User: The target is a PIR superfamily protein from Erwinia, possibly a single domain of it: MQNDDSKRCLNISPVKEVSACLHSSEMEKKREYNNAYTAFIKNINLNKKDFINYDDVINGISKAKEFYDGYIRNECFAFASQLIKDSPAYQGIYSQCMINFYRQRIDFYKTYDFE

The starting binder is a nanobody: QVQLVESGGGLVQAGGSLRLSCTASGRIRRIFLMAWFRQAPGKEREFLATVLVAFNLTYYMDSVKGRFTISRDKGKNTVYLQMDSLKPEDTAVYYCTAADALDDEVNYWGQGTQVTVSS

In silico complex, binder last:
Amino acid sequence: MQNDDSKRCLNISPVKEVSACLHSSEMEKKREYNNAYTAFIKNINLNKKDFINYDDVINGISKAKEFYDGYIRNECFAFASQLIKDSPAYQGIYSQCMINFYRQRIDFYKTYDFE
Amino acid sequence: QVQLVESGGGLVQAGGSLRLSCTASGRIRRIFLMAWFRQAPGKEREFLATVLVAFNLTYYMDSVKGRFTISRDKGKNTVYLQMDSLKPEDTAVYYCTAADALDDEVNYWGQGTQVTVSS
């Protein structure tokens, strides 16, 4: 169950306003996600000498982000496509879907410990 | 078009519990939000709780958080309001609403169900 800032959007009516709020929440969460990724990479780079296979670690993490970004865009597109494309409800559902995936990956970047 | 039918209202003693139900009929996959409101005599309509149907994501106003729980039955397009620790101040007509996913200008409202909490 979501306990995130996006829940605040749900006391807003009509659908267009809820969806706009969800979109704003998505953009904020996307920023947090990219920052978490950047911080994750920086920590690895600061401890470069502690990695036996530094190049493989960095390449793998970078490629994993690329695939994750593509994966979530397509998953959320498919989920939202149960609605009329580009309608307010479509956009709100897409945004909340993206928020859920960003939060999940942020948690991974912030809690994963190589050492 | 969506039709909402509420049930489960009644008379209950303070401290008691009630479970309200709201069933949406019609084009079920088009509901974006379902929510509960209440209105006591002489007062403005009060928003209580909502669920974003696609994700079962819920939100509560502080006045009912911890006492009321909104939930839904995915297969039946029914939303519930479990009301615990009821107080005389909860006495009101309770309304179920649904926001149309296809027309953001149209909200559907039920007829309301009376809840009376005696001291």

Where do they meet?

Expert: The nanobody covers the target's N-terminal stretch around L10 and V15, along with a helical surface that includes F79, I93 and Q96. Numbering is sequential along each chain, with no antibody scheme. All structures, and all verdicts on binding, come from computation rather than measurement. Each round mutates the reference, meaning the best binder so far.

User: The first round is F55L, in CDR2. What happens?

Expert: F55 lies against target F79, I93, Q96 and C97. With leucine, predicted affinity is about the same, so the reference stays. The pose shifts, but leucine reaches the same residues, suggesting that this largely hydrophobic patch does not require a ring.

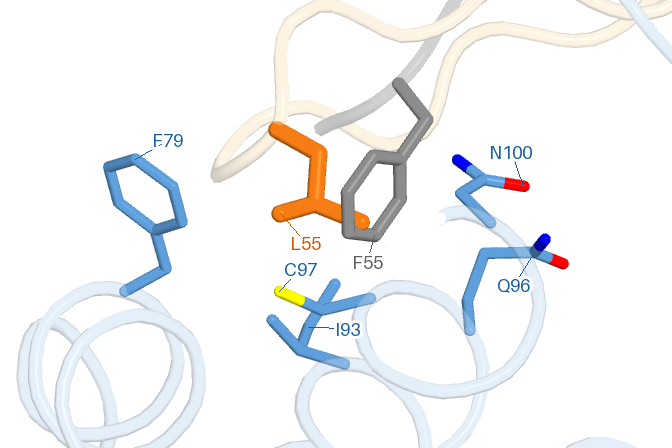
F55L beside target F79, I93, Q96 and C97, with the old side chain gray, the new one orange and the target blue. These views use one predicted model apiece and draw its polar contacts as dashes; a bond that most other predictions lack is treated as absent in the text.

User: And F55V?

Expert: This replaces the same ring on the F79 patch, and computed binding goes down. No reliable pose emerges. Valine is probably too short to reach as far as phenylalanine or leucine.

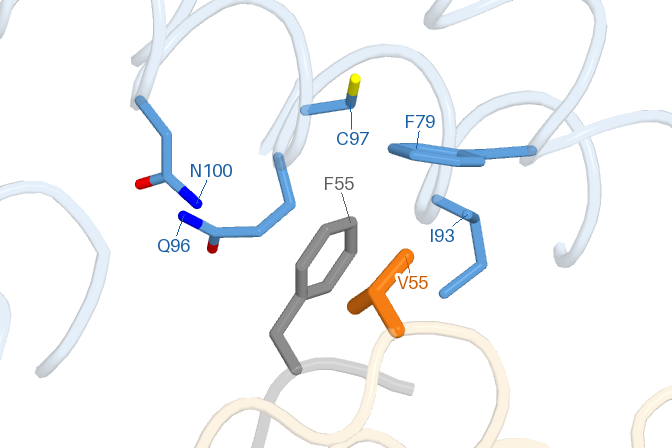
F55V with target F79, I93, Q96 and C97.

User: What about L52I, also in CDR2?

Expert: L52 rests on target L10 and Q96. The predicted effect is strongly negative, and the binder's placement becomes uncertain. Isoleucine has the same volume but branches nearer the backbone, so shape seems to matter here.

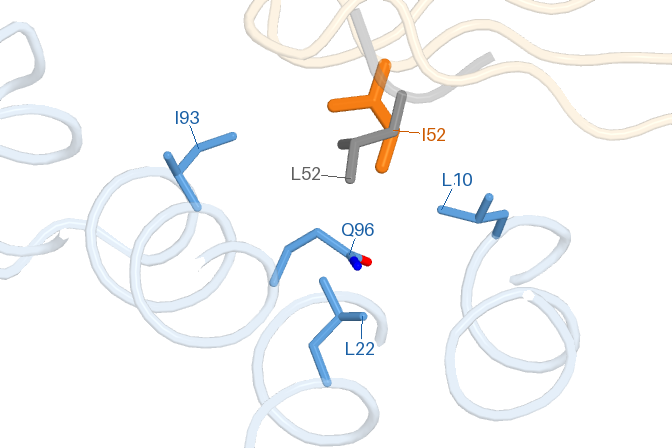
L52I with target L10, L22, I93 and Q96.

User: How does Y59I fare?

Expert: Y59, in CDR2, lies along target K7, R8, L10 and N11. Predicted affinity is lower, with no dependable pose. A broad aromatic face may cover this stretch better than a compact side chain.

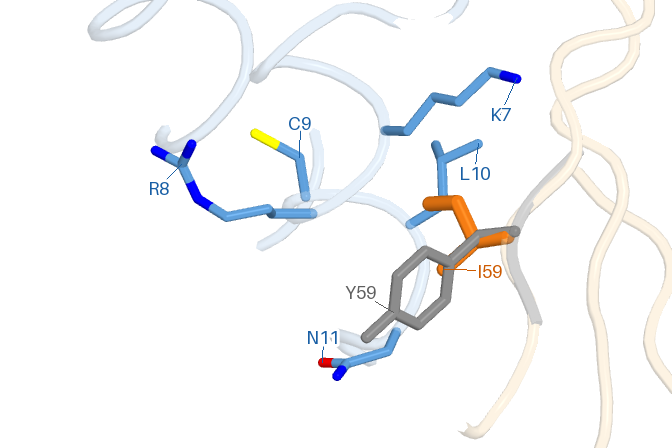
Y59I, laid onto the reference pose, near target K7, R8, L10 and N11.

User: What if I31P, F55L, L57Q and N107T come together?

Expert: I31 in CDR1 has no lasting target contact, F55 occupies the F79 patch, L57 in CDR2 touches target K7, L10 and Q96, and N107 in CDR3 hydrogen-bonds to target S13. Computed binding goes up, making this the new reference.

P31 still has no steady partner, L55 and T107 preserve the old contacts, and Q57 only grazes target M1. In the shifted pose, the binder's A54 gains a backbone hydrogen bond to target Q82, and its D62 a salt bridge to target K7. The repositioning may help, but no single mutation can be credited.

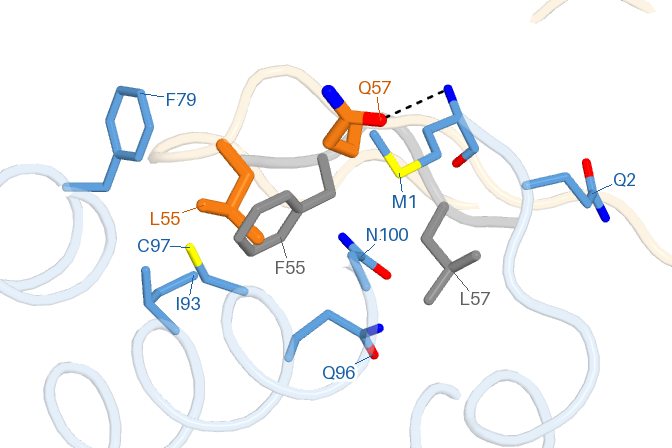
F55L and L57Q with target M1, Q2, F79, I93 and Q96.

User: From there, what does L55P do?

Expert: L55 contacts target F79, I93, Q96 and C97. Predicted affinity is much lower, and no clear pose is found. Proline likely leaves the patch underfilled and may distort the loop.

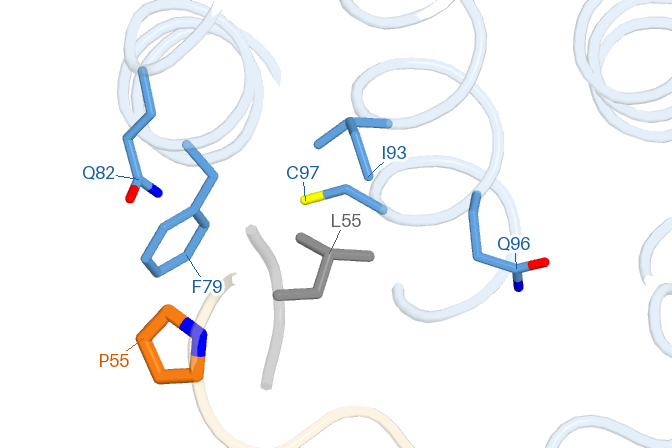
L55P, laid onto the reference pose, near target F79, Q82, I93 and C97.

User: How about L33F, A54W, L55W and T58D?

Expert: L33 in CDR1 brushes target L10, and T58 in CDR2 brushes target Q2. A54 bonds to target Q82 and touches I93, while L55 fills the F79 patch. Computed binding goes down sharply, with no credible pose. The added bulk could crowd the interface, though the individual effects cannot be separated.

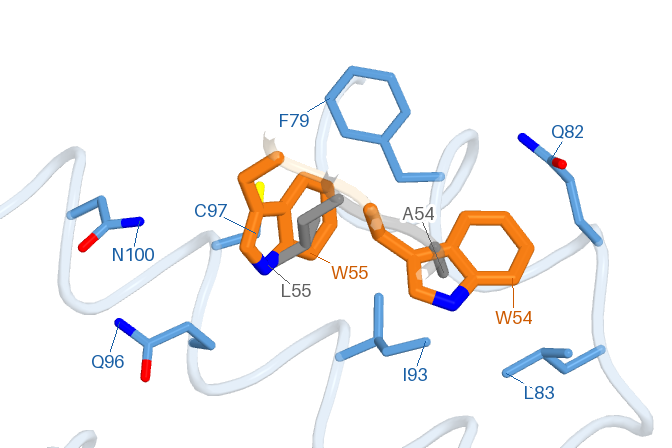
A54W and L55W with target F79, Q82, L83 and I93.

User: What does D104G do in CDR3?

Expert: D104 forms backbone-to-backbone hydrogen bonds with target V15 and K16, and presses against both of them and P88. The predicted effect is negative, and the pose is unresolved. Glycine could still make those bonds, so lost packing or a floppier loop is the likelier cause.

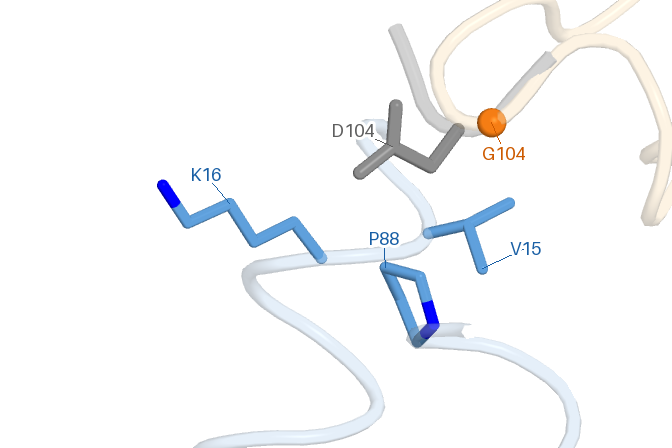
D104G with target V15, K16 and P88.

User: And F32Y, Q57Y, T58Q and Y59W combined?

Expert: F32 in CDR1 sits among target V15, V18, A89 and I93. Q57 and T58 skim target M1 and Q2, and Y59 touches target N3, L10 and Q96. Predicted affinity is essentially unchanged, so the reference holds.

Y32 trades target V18 for L83, Y57 reaches target L10, Q96 and N100, and Q58 still skims Q2. W59 meets target K7 and hydrogen-bonds to the N3 backbone. The binder's D62 salt bridge and T107 hydrogen bond disappear, so gains and losses may cancel.

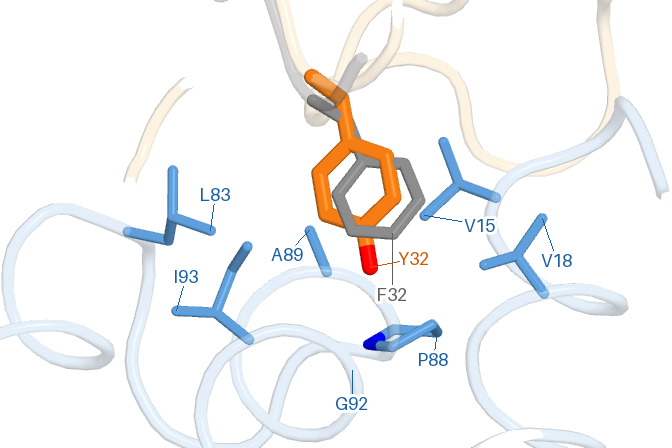
F32Y with target V15, V18, L83, A89 and I93.

User: What comes of L55Y?

Expert: Leucine here covers target F79, I93, Q96 and C97. The predicted effect is large and negative, with no trustworthy pose. Since phenylalanine fits the starting design, tyrosine's hydroxyl may be too long or too polar for the patch.

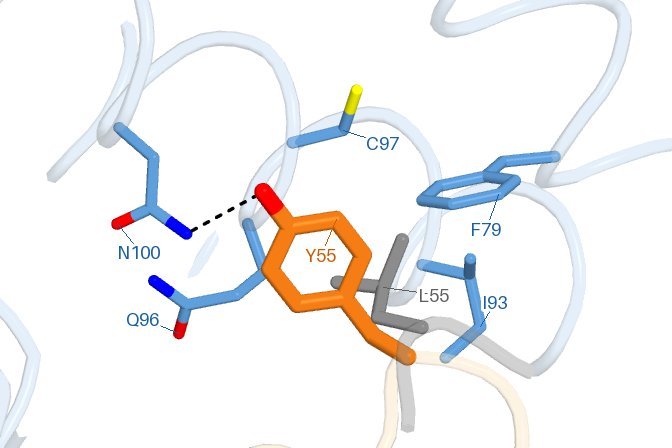
L55Y with target F79, I93, Q96, C97 and N100.

User: Does R30Q, in CDR1, change anything?

Expert: R30 has no consistent partner on the target. Computed binding stays about level, and the mutation is not kept. Q30 touches target L83, perhaps offset by the loss of binder T107's hydrogen bond and binder K65's contact with target Q2.

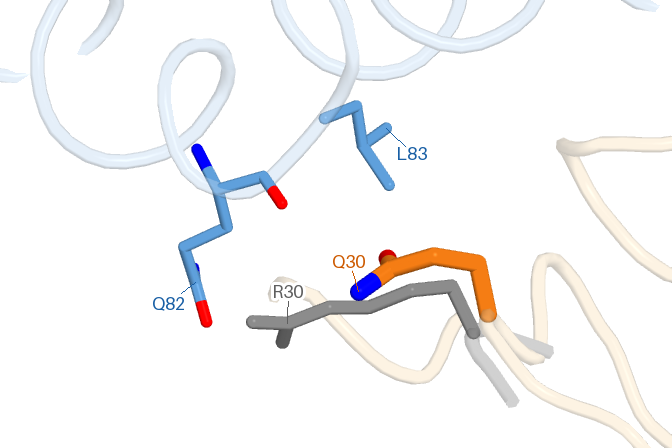
R30Q with target Q82 and L83.

User: What about A54Q?

Expert: A54 touches target I93 and makes a backbone hydrogen bond to Q82. Predicted affinity is higher, and this becomes the reference. Glutamine keeps both interactions and also lies against target Q82 and L83. Its length plausibly covers surface that alanine cannot, while its polar tip can tolerate water.

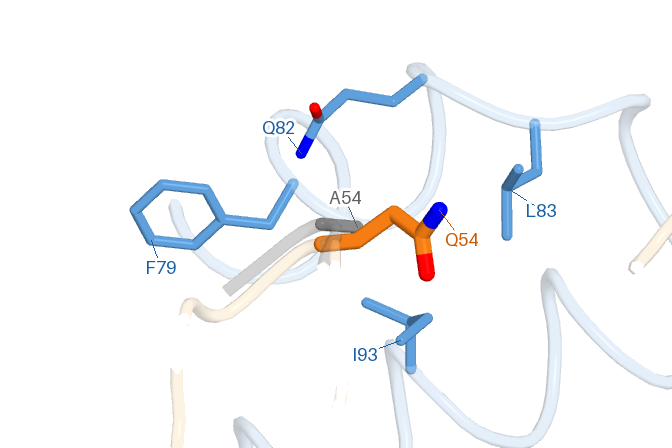
A54Q with target F79, Q82, L83 and I93.

User: How does L33V turn out?

Expert: L33 now rests on target V18. Computed binding goes down steeply, and the pose is indeterminate. The shorter valine probably cannot maintain this hydrophobic packing.

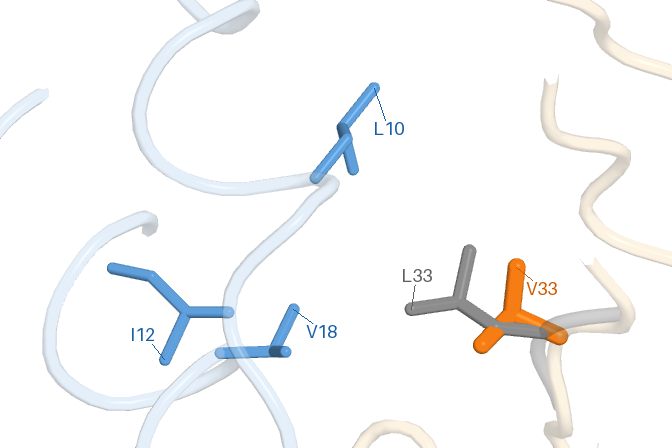
L33V, laid onto the reference pose, near target L10, I12 and V18.

User: And L55Y with Q54 beside it?

Expert: L55 still meets target F79, I93, Q96 and C97. Again, predicted affinity is far lower. This time a pose emerges, with tyrosine touching target F79, C97 and N100 but no longer I93 or Q96. Accommodating the hydroxyl may pull the ring out of place.

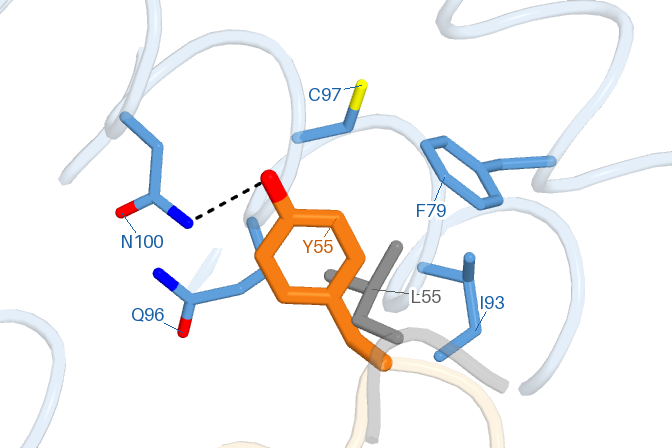
L55Y with target F79, I93, Q96, C97 and N100.

User: What do Q54A, Q57S, D104E and T107D do together?

Expert: Q54 engages target Q82, L83 and I93, and Q57 now hydrogen-bonds to target N100. D104 pairs with the target backbone at V15 and K16 and touches P88, while T107 rests on target S13. The predicted effect is negative.

A54 gives up packing on Q82 and L83, S57 has no steady contact, and E104 loses the K16 bond, although D107 hydrogen-bonds to S13. Undoing A54Q likely contributes, but the other mutations may too.

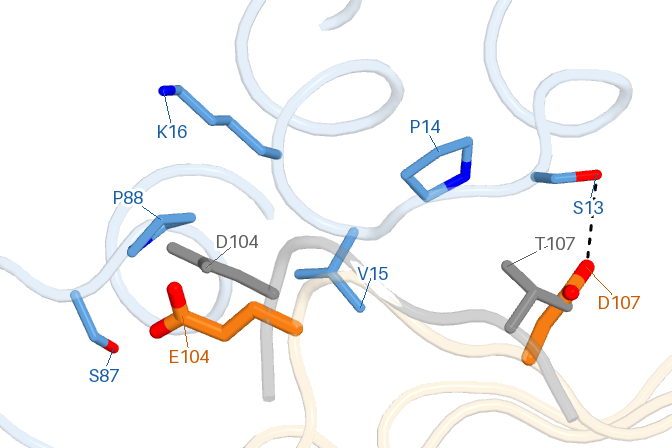
D104E and T107D with target S13, V15, K16 and P88.

User: How about F32M, L33S, L102A and D104P?

Expert: F32 and L33 share target V18, with F32 also on V15, A89 and I93. In CDR3, L102 touches target I84, and D104 pairs with the target backbone. Computed binding goes down a long way, leaving no convincing pose. Smaller side chains presumably weaken the packing, and proline lacks a backbone NH to donate, but the blame cannot be divided.

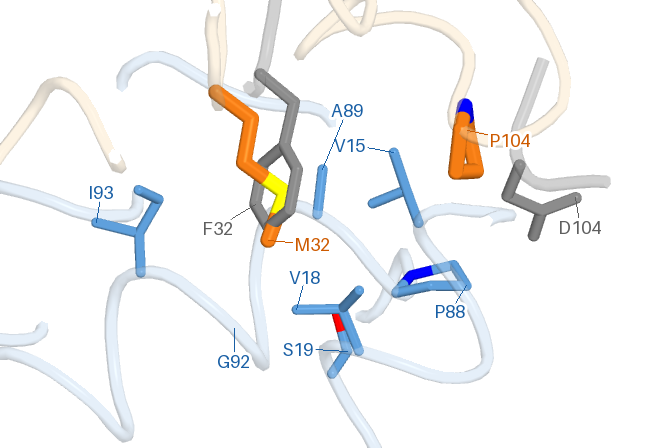
F32M and D104P with target V15, V18, P88, A89 and I93.

User: What does A99L do in CDR3?

Expert: A99 only just reaches target V15. The predicted effect is positive, so this is the new reference. Leucine packs against target S13, P14 and V15, and binder L33 gains contact with target L10. The larger hydrophobic side chain appears to fill space that alanine leaves open.

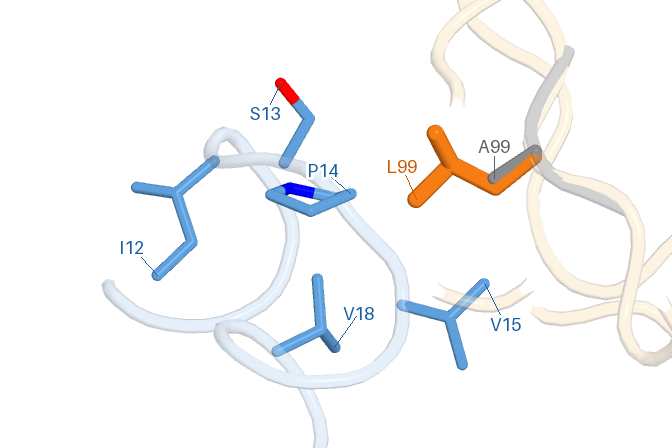
A99L with target S13, P14 and V15.

User: And L52F?

Expert: L52 now sits against target I93 and Q96. Predicted affinity is much lower. Phenylalanine keeps those partners and adds target L10 and L22, while binder Q57 loses target Q96 and binder L99 loses S13. The contacts alone do not explain so large a drop, though a snug, leucine-shaped space would account for both this and L52I.

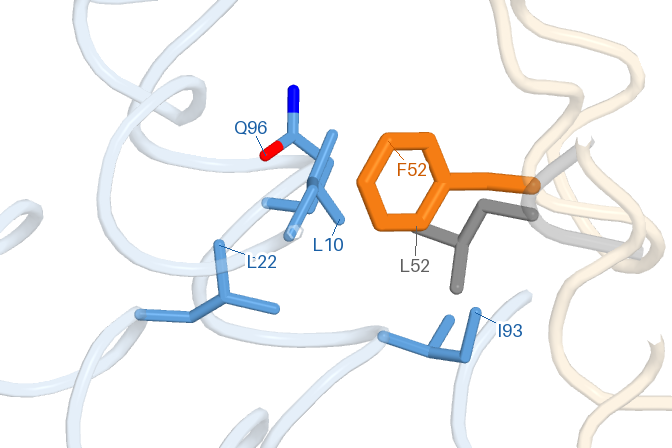
L52F with target L10, L22, I93 and Q96.

User: Which design is best overall?

Expert: The one carrying I31P, A54Q, F55L, L57Q, A99L and N107T. Its predicted affinity is far higher than the starting binder's, though the modelled interface is only moderately confident.

Its sequence is: QVQLVESGGGLVQAGGSLRLSCTASGRIRRPFLMAWFRQAPGKEREFLATVLVQLNQTYYMDSVKGRFTISRDKGKNTVYLQMDSLKPEDTAVYYCTALDALDDEVTYWGQGTQVTVSS

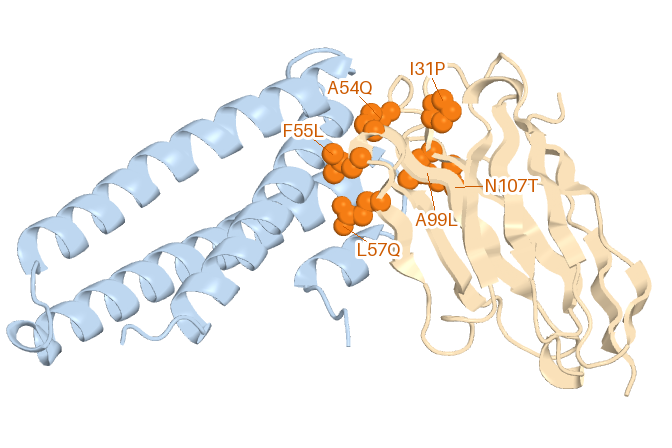
The final complex, with the target pale blue, the binder pale orange and the side chains that differ from the start as orange spheres.

User: What does this target want from a binder?

Expert: The predictions favor closely fitted hydrophobic side chains. That means leucine or phenylalanine at binder position 55 for the target's F79 patch, leucine at 52 against I93 and Q96, and leucine at 33 against L10 and V18. Leucine at 99 covers target S13 to V15, and glutamine at 54 extends over Q82 and L83. Aromatic residues appear to suit 32 and 59, and aspartate at 104 seems to support backbone pairing with target V15 and K16.

Binder L102 on target I84, the hydrogen bonds from Q57 and T107, and E105's salt bridge to target K16 also contribute contacts, but none is tested alone.

The predictions disfavor valine, proline or tyrosine at 55, isoleucine or phenylalanine at 52, valine at 33, isoleucine at 59 and glycine at 104. Extra size is favored where alanine leaves room, while positions that already fit tolerate little change in shape.